The target is a GCN5 family acetyltransferase from Williamsia.

Target sequence: MTWETHPVTPDRFEDFADVINPNRRATHCWCLSHRIRLREIEELGEGSREQAMRRLTEREHPPGVVAYRDGVPVGWCNIGPRSEITRLVNSKLIRPVDDVAVWSIVCVVVRGGHRKQGVAGQVIDGAVEYARRAGAPAVEAYPVDPPGRMDTTMAFVGTRRMFAASGFEVIGETDAVASKMPRLVMRRDLT

Starting binder sequence: SAHDDPRLHRIARYFFGDDYSDADLDAVEAAIREYKRRNGLEDVPVSSFSLDELEDIFVEYEVF

All structures and outcomes here come from computed predictions, not measurements.

## L51V + E55D

In the binder's third helix, L51 rests against the target's R39, while E55 pairs with R37 and R87 and hydrogen-bonds to the L38 backbone. What verdict would you give L51V + E55D?

Very unfavourable; predicted binding drops sharply, and the variant cannot be placed reliably. Both side chains shorten and may lose reach, but their effects cannot be separated.

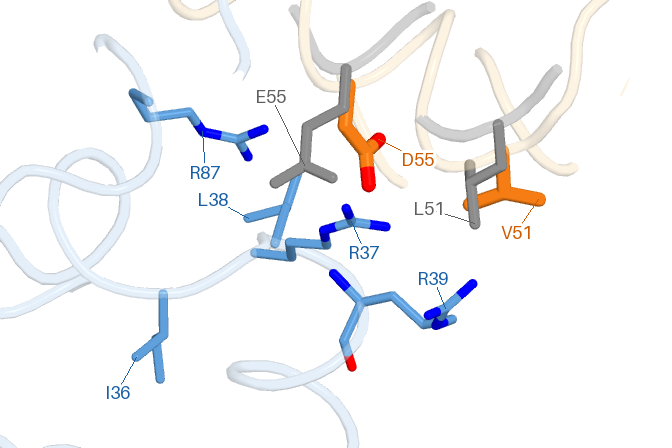
L51V + E55D near the target's R37, L38, R39 and R87, with old side chains gray, new ones orange and target residues blue. Dashes in these pictures mark polar contacts in a single prediction; only those that persist from model to model count as bonds in the text.

## Y35I + R38H + Y61F

The binder's Y35 and R38, in helix 2, touch the target's L93 and V177 respectively. Y61, in helix 3, touches both. R38 and Y61 also hydrogen-bond to the target's backbone at K180 and D175. Would I regret ordering Y35I + R38H + Y61F?

Probably; predicted binding gets much worse, with no dependable pose. Losing arginine's reach and the tyrosine hydroxyls may loosen this patch.

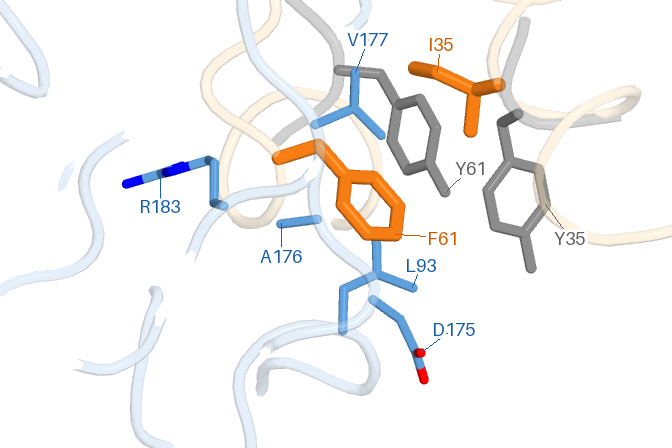
Y35I and Y61F overlaid on the earlier pose, near the target's L93, D175 and V177.

## I11W + L51R + Y61F

The binder's I11, in helix 1, lies against the target's L38, L51 against R39, and Y61 against L93 and V177. What happens to affinity with I11W + L51R + Y61F?

Predicted affinity falls steeply, and the binder's position is uncertain. Tryptophan may crowd L38, the new arginine may repel R39, and phenylalanine cannot keep the hydrogen bond to D175.

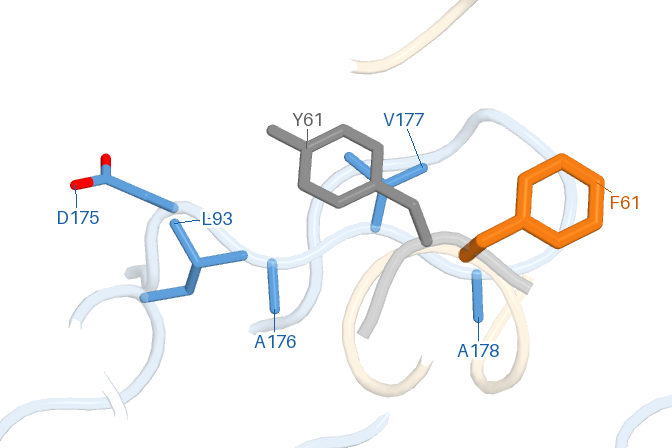
Y61F overlaid on the earlier pose, near the target's L93, D175 and V177.

## I11Y + F15N

In helix 1, the binder's I11 and F15 contact the target's L38 and S33 respectively. Would I11Y + F15N make a stronger or a weaker candidate?

Weaker, the prediction suggests, and no clear arrangement emerges. Swapping a phenyl ring for a small polar amide may leave the surface at S33 poorly covered, though the tyrosine could also contribute.

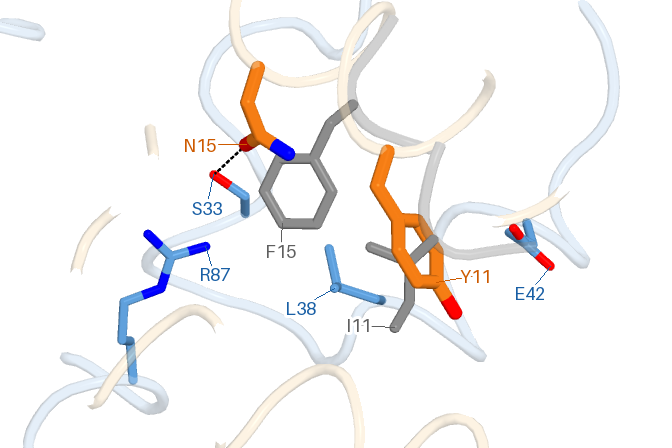
I11Y + F15N near the target's S33 and L38.

## Y35R + E55V

The binder's Y35 leans on the target's L93, and E55 forms salt bridges with R37 and R87. Does Y35R + E55V render the binder less effective?

Yes, it is predicted to bind far less effectively, with no trustworthy placement. Removing an acid and adding a base probably suits this arginine-rich site badly.

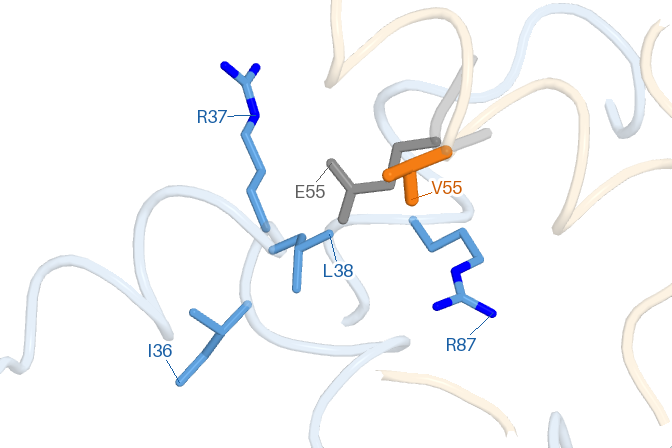
E55V near the target's R37, L38 and R87.

## Y14I + E60D

The binder's Y14, in helix 1, nestles against the target's S33, L38 and I41 and hydrogen-bonds to the I36 backbone. E60, in helix 3, hydrogen-bonds to S91 and touches L93 and I94. With Y14I + E60D, would binding get stronger?

No, it is expected to weaken greatly, and the pose is unresolved. Isoleucine lacks tyrosine's ring and hydroxyl, making it a plausible but unproven cause.

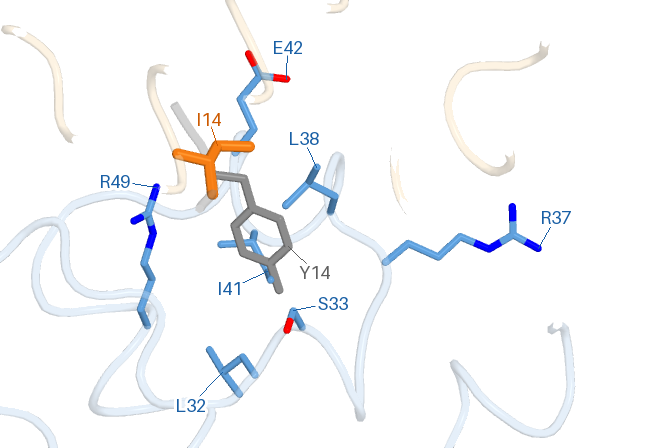
Y14I near the target's S33, L38 and I41.

## V59F + E60D

In helix 3, the binder's V59 touches the target's R87, and E60 hydrogen-bonds to S91. How would you judge V59F + E60D?

Favourably; predicted binding goes up, and this variant becomes the running best. F59 reaches the target's H34 as well as R87. D60 keeps the S91 bond and adds one to the K92 backbone, while the binder's Y61 loses touch with V177. The larger ring may fill space that valine leaves empty. E60D is evidently tolerable here, which strengthens the suspicion of Y14I.

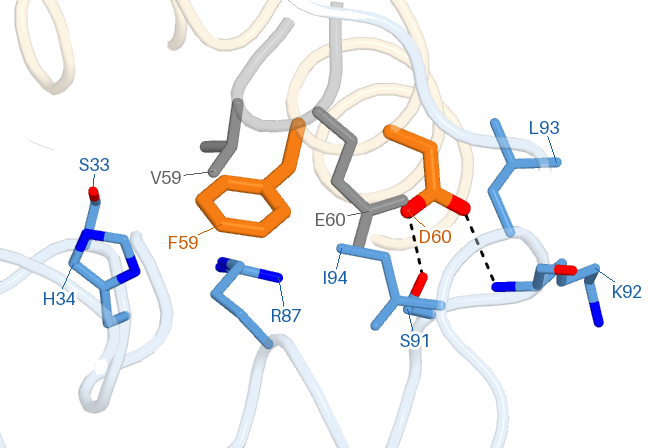
V59F + E60D near the target's H34, R87, S91 and K92.

## D56W + D60E

In the running best, the binder's D56, in helix 3, pairs with the target's R37, and D60 hydrogen-bonds to S91 and K92. Is D56W + D60E an order I'd regret?

Probably; predicted binding is far poorer, and the variant has no settled position. Tryptophan gives up a salt bridge and glutamate restores the starting residue, but there are no reliable contacts to show what causes the decline.

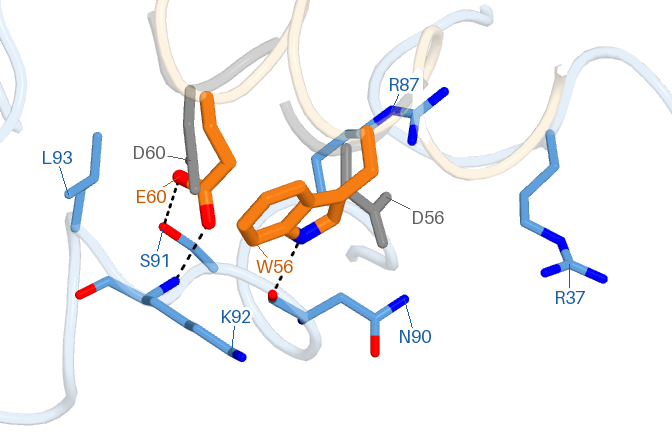
D56W + D60E near the target's R37, S91 and K92.

## L51K + E55L

The binder's L51 lies along the target's R39, and E55 pairs with R37 and hydrogen-bonds to the L38 backbone. How does affinity respond to L51K + E55L?

Computed affinity falls a long way, leaving the pose in doubt. As with Y35R + E55V, the binder gains a positive charge and loses a negative one, which the target's arginines probably disfavour.

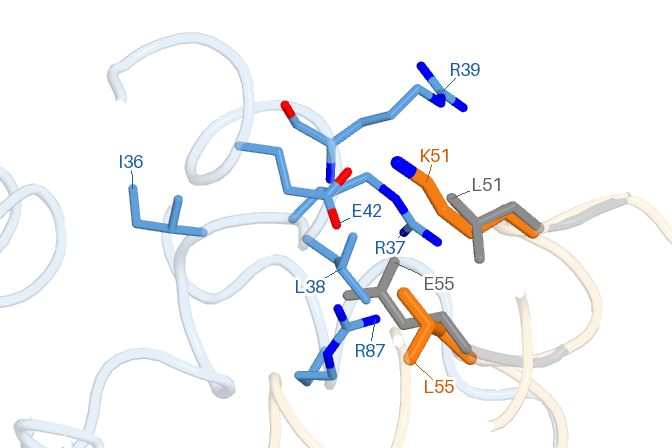
L51K + E55L overlaid on the earlier pose, near the target's R37, L38 and R39.

## H3S + Y14R + D18E

The binder's H3 has no consistent target contact, and Y14 sits against the target's S33, L38 and I41. D18, in the loop after helix 1, touches T27 and pairs with R49. Is H3S + Y14R + D18E a stronger or a weaker candidate?

Much weaker, by prediction, with no credible placement. D18E keeps its charge, so the likelier cause is putting a charged arginine where an aromatic ring meets hydrophobic residues.

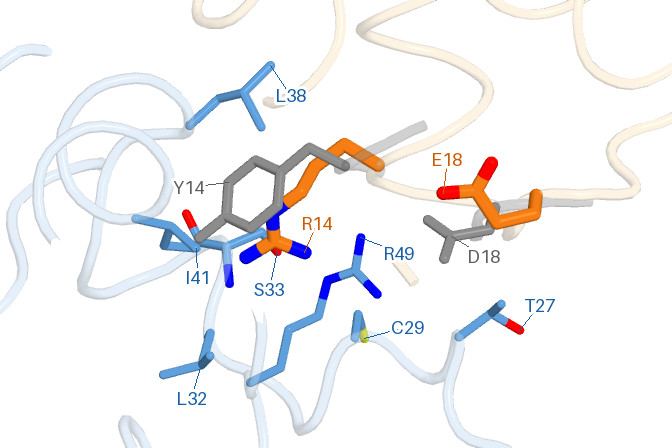
Y14R and D18E near the target's T27, L38, I41 and R49.

## E55D + D60E + V63L

The binder's E55 engages the target's R37 and L38, and D60 bonds to S91 and K92. V63, in the tail, has no lasting contact. Does E55D + D60E + V63L make the binder less effective?

No, predicted binding improves, and this becomes the running best. D55 keeps the L38 backbone bond and pairs with R87 instead of R37, while E60 preserves the contacts of D60. L63 rests on the target's A178 and makes a backbone hydrogen bond with S179. The binder's F64 gains L93 and A176, although its D52 lets go of R37.

A better-seated tail may explain the gain, but no edit is isolated. E55D and D60E both appear in earlier losing variants, so their company seems to matter.

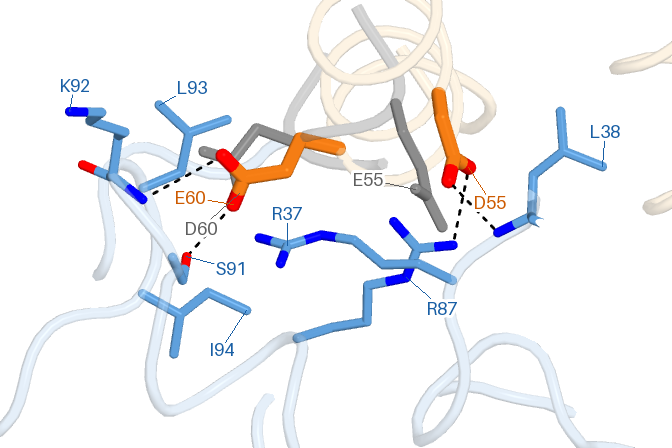
E55D and D60E near the target's L38, R87, S91 and K92.

## H9K + D56W

The binder's H9, in helix 1, has no regular target contact, while D56 now pairs with the target's R37 and R87. Would H9K + D56W strengthen binding?

No, modelled binding weakens sharply. K9 makes no persistent contact either, and W56 trades the salt bridges for a hydrogen bond to the target's N90 backbone and contact with K92. Both edits make the binder more positive, which may be costly against this basic surface.

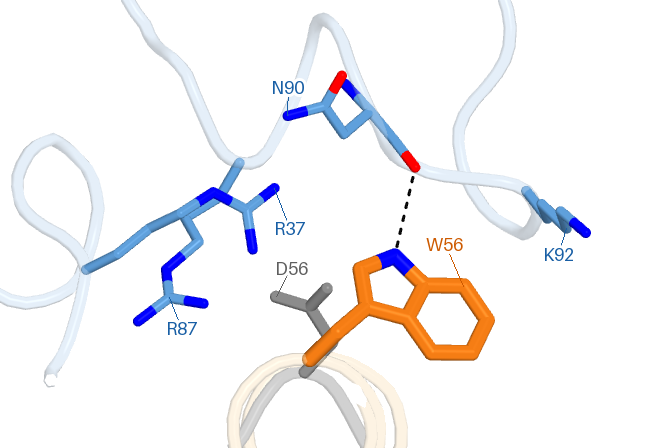
D56W near the target's R37, R87, N90 and K92.

## L51A + D52E + F59I

Along helix 3, the binder's L51 touches the target's L38 and R39, D52 pairs with R39, and F59 covers S33, H34 and R87. What is your verdict on L51A + D52E + F59I?

Strongly unfavourable; predicted binding goes down, and no firm pose is found. D52E retains the acid, so reduced packing from the smaller side chains at 51 and 59 is the more plausible explanation.

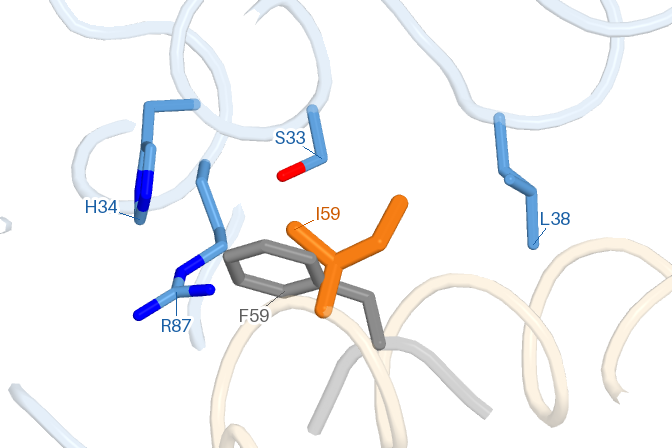
F59I near the target's S33, H34 and R87.

## D56Q + F59Y + E60L

The binder's D56 pairs with the target's R37 and R87, F59 sits against S33, H34 and R87, and E60 bonds to S91 and K92. Might I regret ordering D56Q + F59Y + E60L?

Probably; binding is predicted to be much worse, and the placement is unreliable. Leucine cannot make the side-chain hydrogen bonds available to either acid at 60. The lost charges or the added hydroxyl at 59 could also matter.

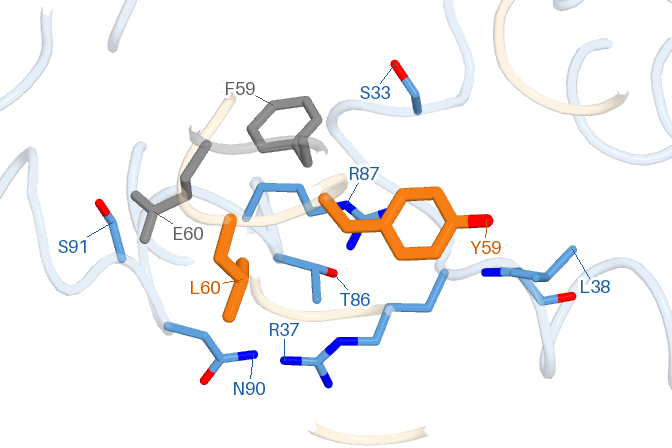
F59Y and E60L overlaid on the earlier pose, near the target's S33, R87 and S91.

## I11F + Y14I + D19Q

The binder's I11 only grazes the target's L38, and Y14 contacts S33, I36, L38 and I41. D19, in a loop, has no stable partner in the running best. What does I11F + Y14I + D19Q do to affinity?

Predicted affinity falls heavily, and the binder shifts. F11 presses on the target's L38 and Q19 brushes R25, but I14 abandons the tyrosine's partners for C29. The binder's F15 moves from S33 to L38 and R87. This suggests that Y14 holds helix 1 in place.

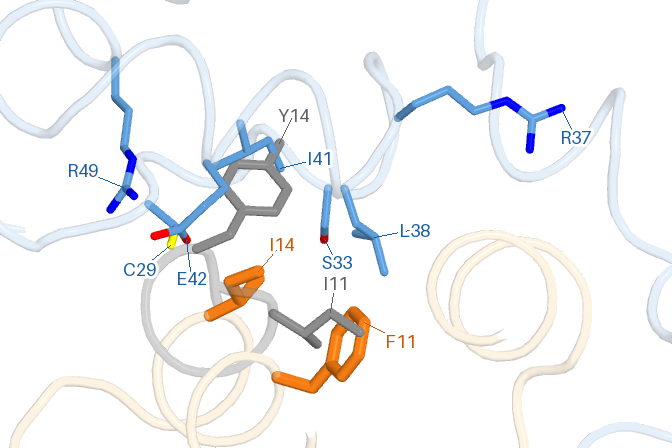
I11F and Y14I near the target's C29, S33, L38 and I41.

## D56W + E62Y

The binder's D56 forms salt bridges with the target's R37 and R87, while E62, in the tail, has no consistent contact. Would D56W + E62Y be a stronger or a weaker candidate?

Stronger, according to the prediction, and it becomes the running best. W56 again bonds to the target's N90 backbone and lies against K92. Y62 finds no steady partner, and the binder's L51 loses R39.

The contacts do not explain why this succeeds where H9K + D56W fails. Charge alone is no answer, since this variant removes two acids, and tryptophan cannot be credited by itself.

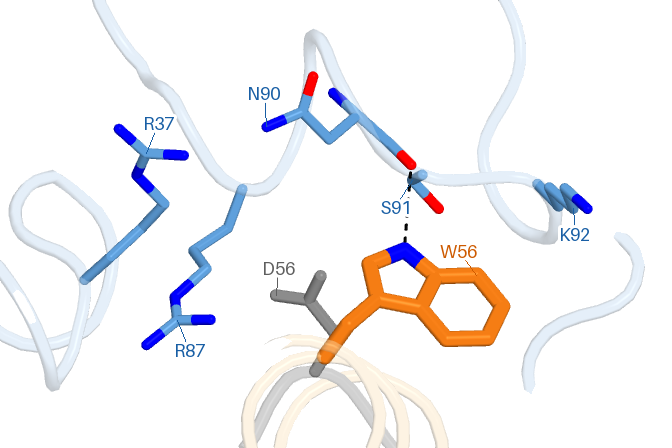
D56W near the target's R37, R87, N90 and K92.

## What do the predictions favour for this target?

The best design overall carries E55D + D56W + V59F + E62Y + V63L, with position 60 back to glutamate. It is predicted to bind far better than the start, with a confidently modelled interface.

Final binder sequence: SAHDDPRLHRIARYFFGDDYSDADLDAVEAAIREYKRRNGLEDVPVSSFSLDELDWIFFEYYLF

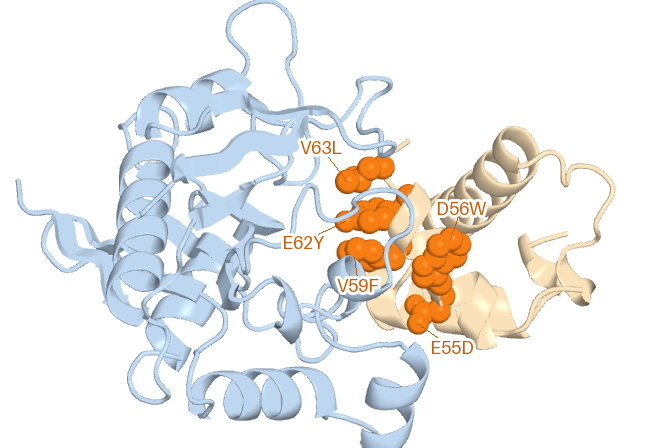
The final complex, with the target pale blue, the binder pale orange and side chains that differ from the start as orange spheres.

Every variant combines edits, so these preferences are inferences. The predictions favour aromatic and hydrophobic packing around the target's S33, H34 and L38, supplied by the binder's Y14, F15, L51 and F59. Y14 also offers a hydroxyl to the target's I36 backbone.

They favour acids beside that packing: the binder's D52 facing R39, an aspartate or glutamate at 55 for the L38 backbone and nearby arginines, and either acid at 60 for S91 and K92. Toward the tail, Y61, L63 and F64 provide hydrophobic cover for the target's L93 and A176 to A178. Position 56 accepts aspartate, whereas tryptophan is favoured only alongside E62Y.

The predictions argue against replacing Y14 or L51, putting hydrophobic residues at 55 or 60, and adding lysine or arginine opposite this already basic surface.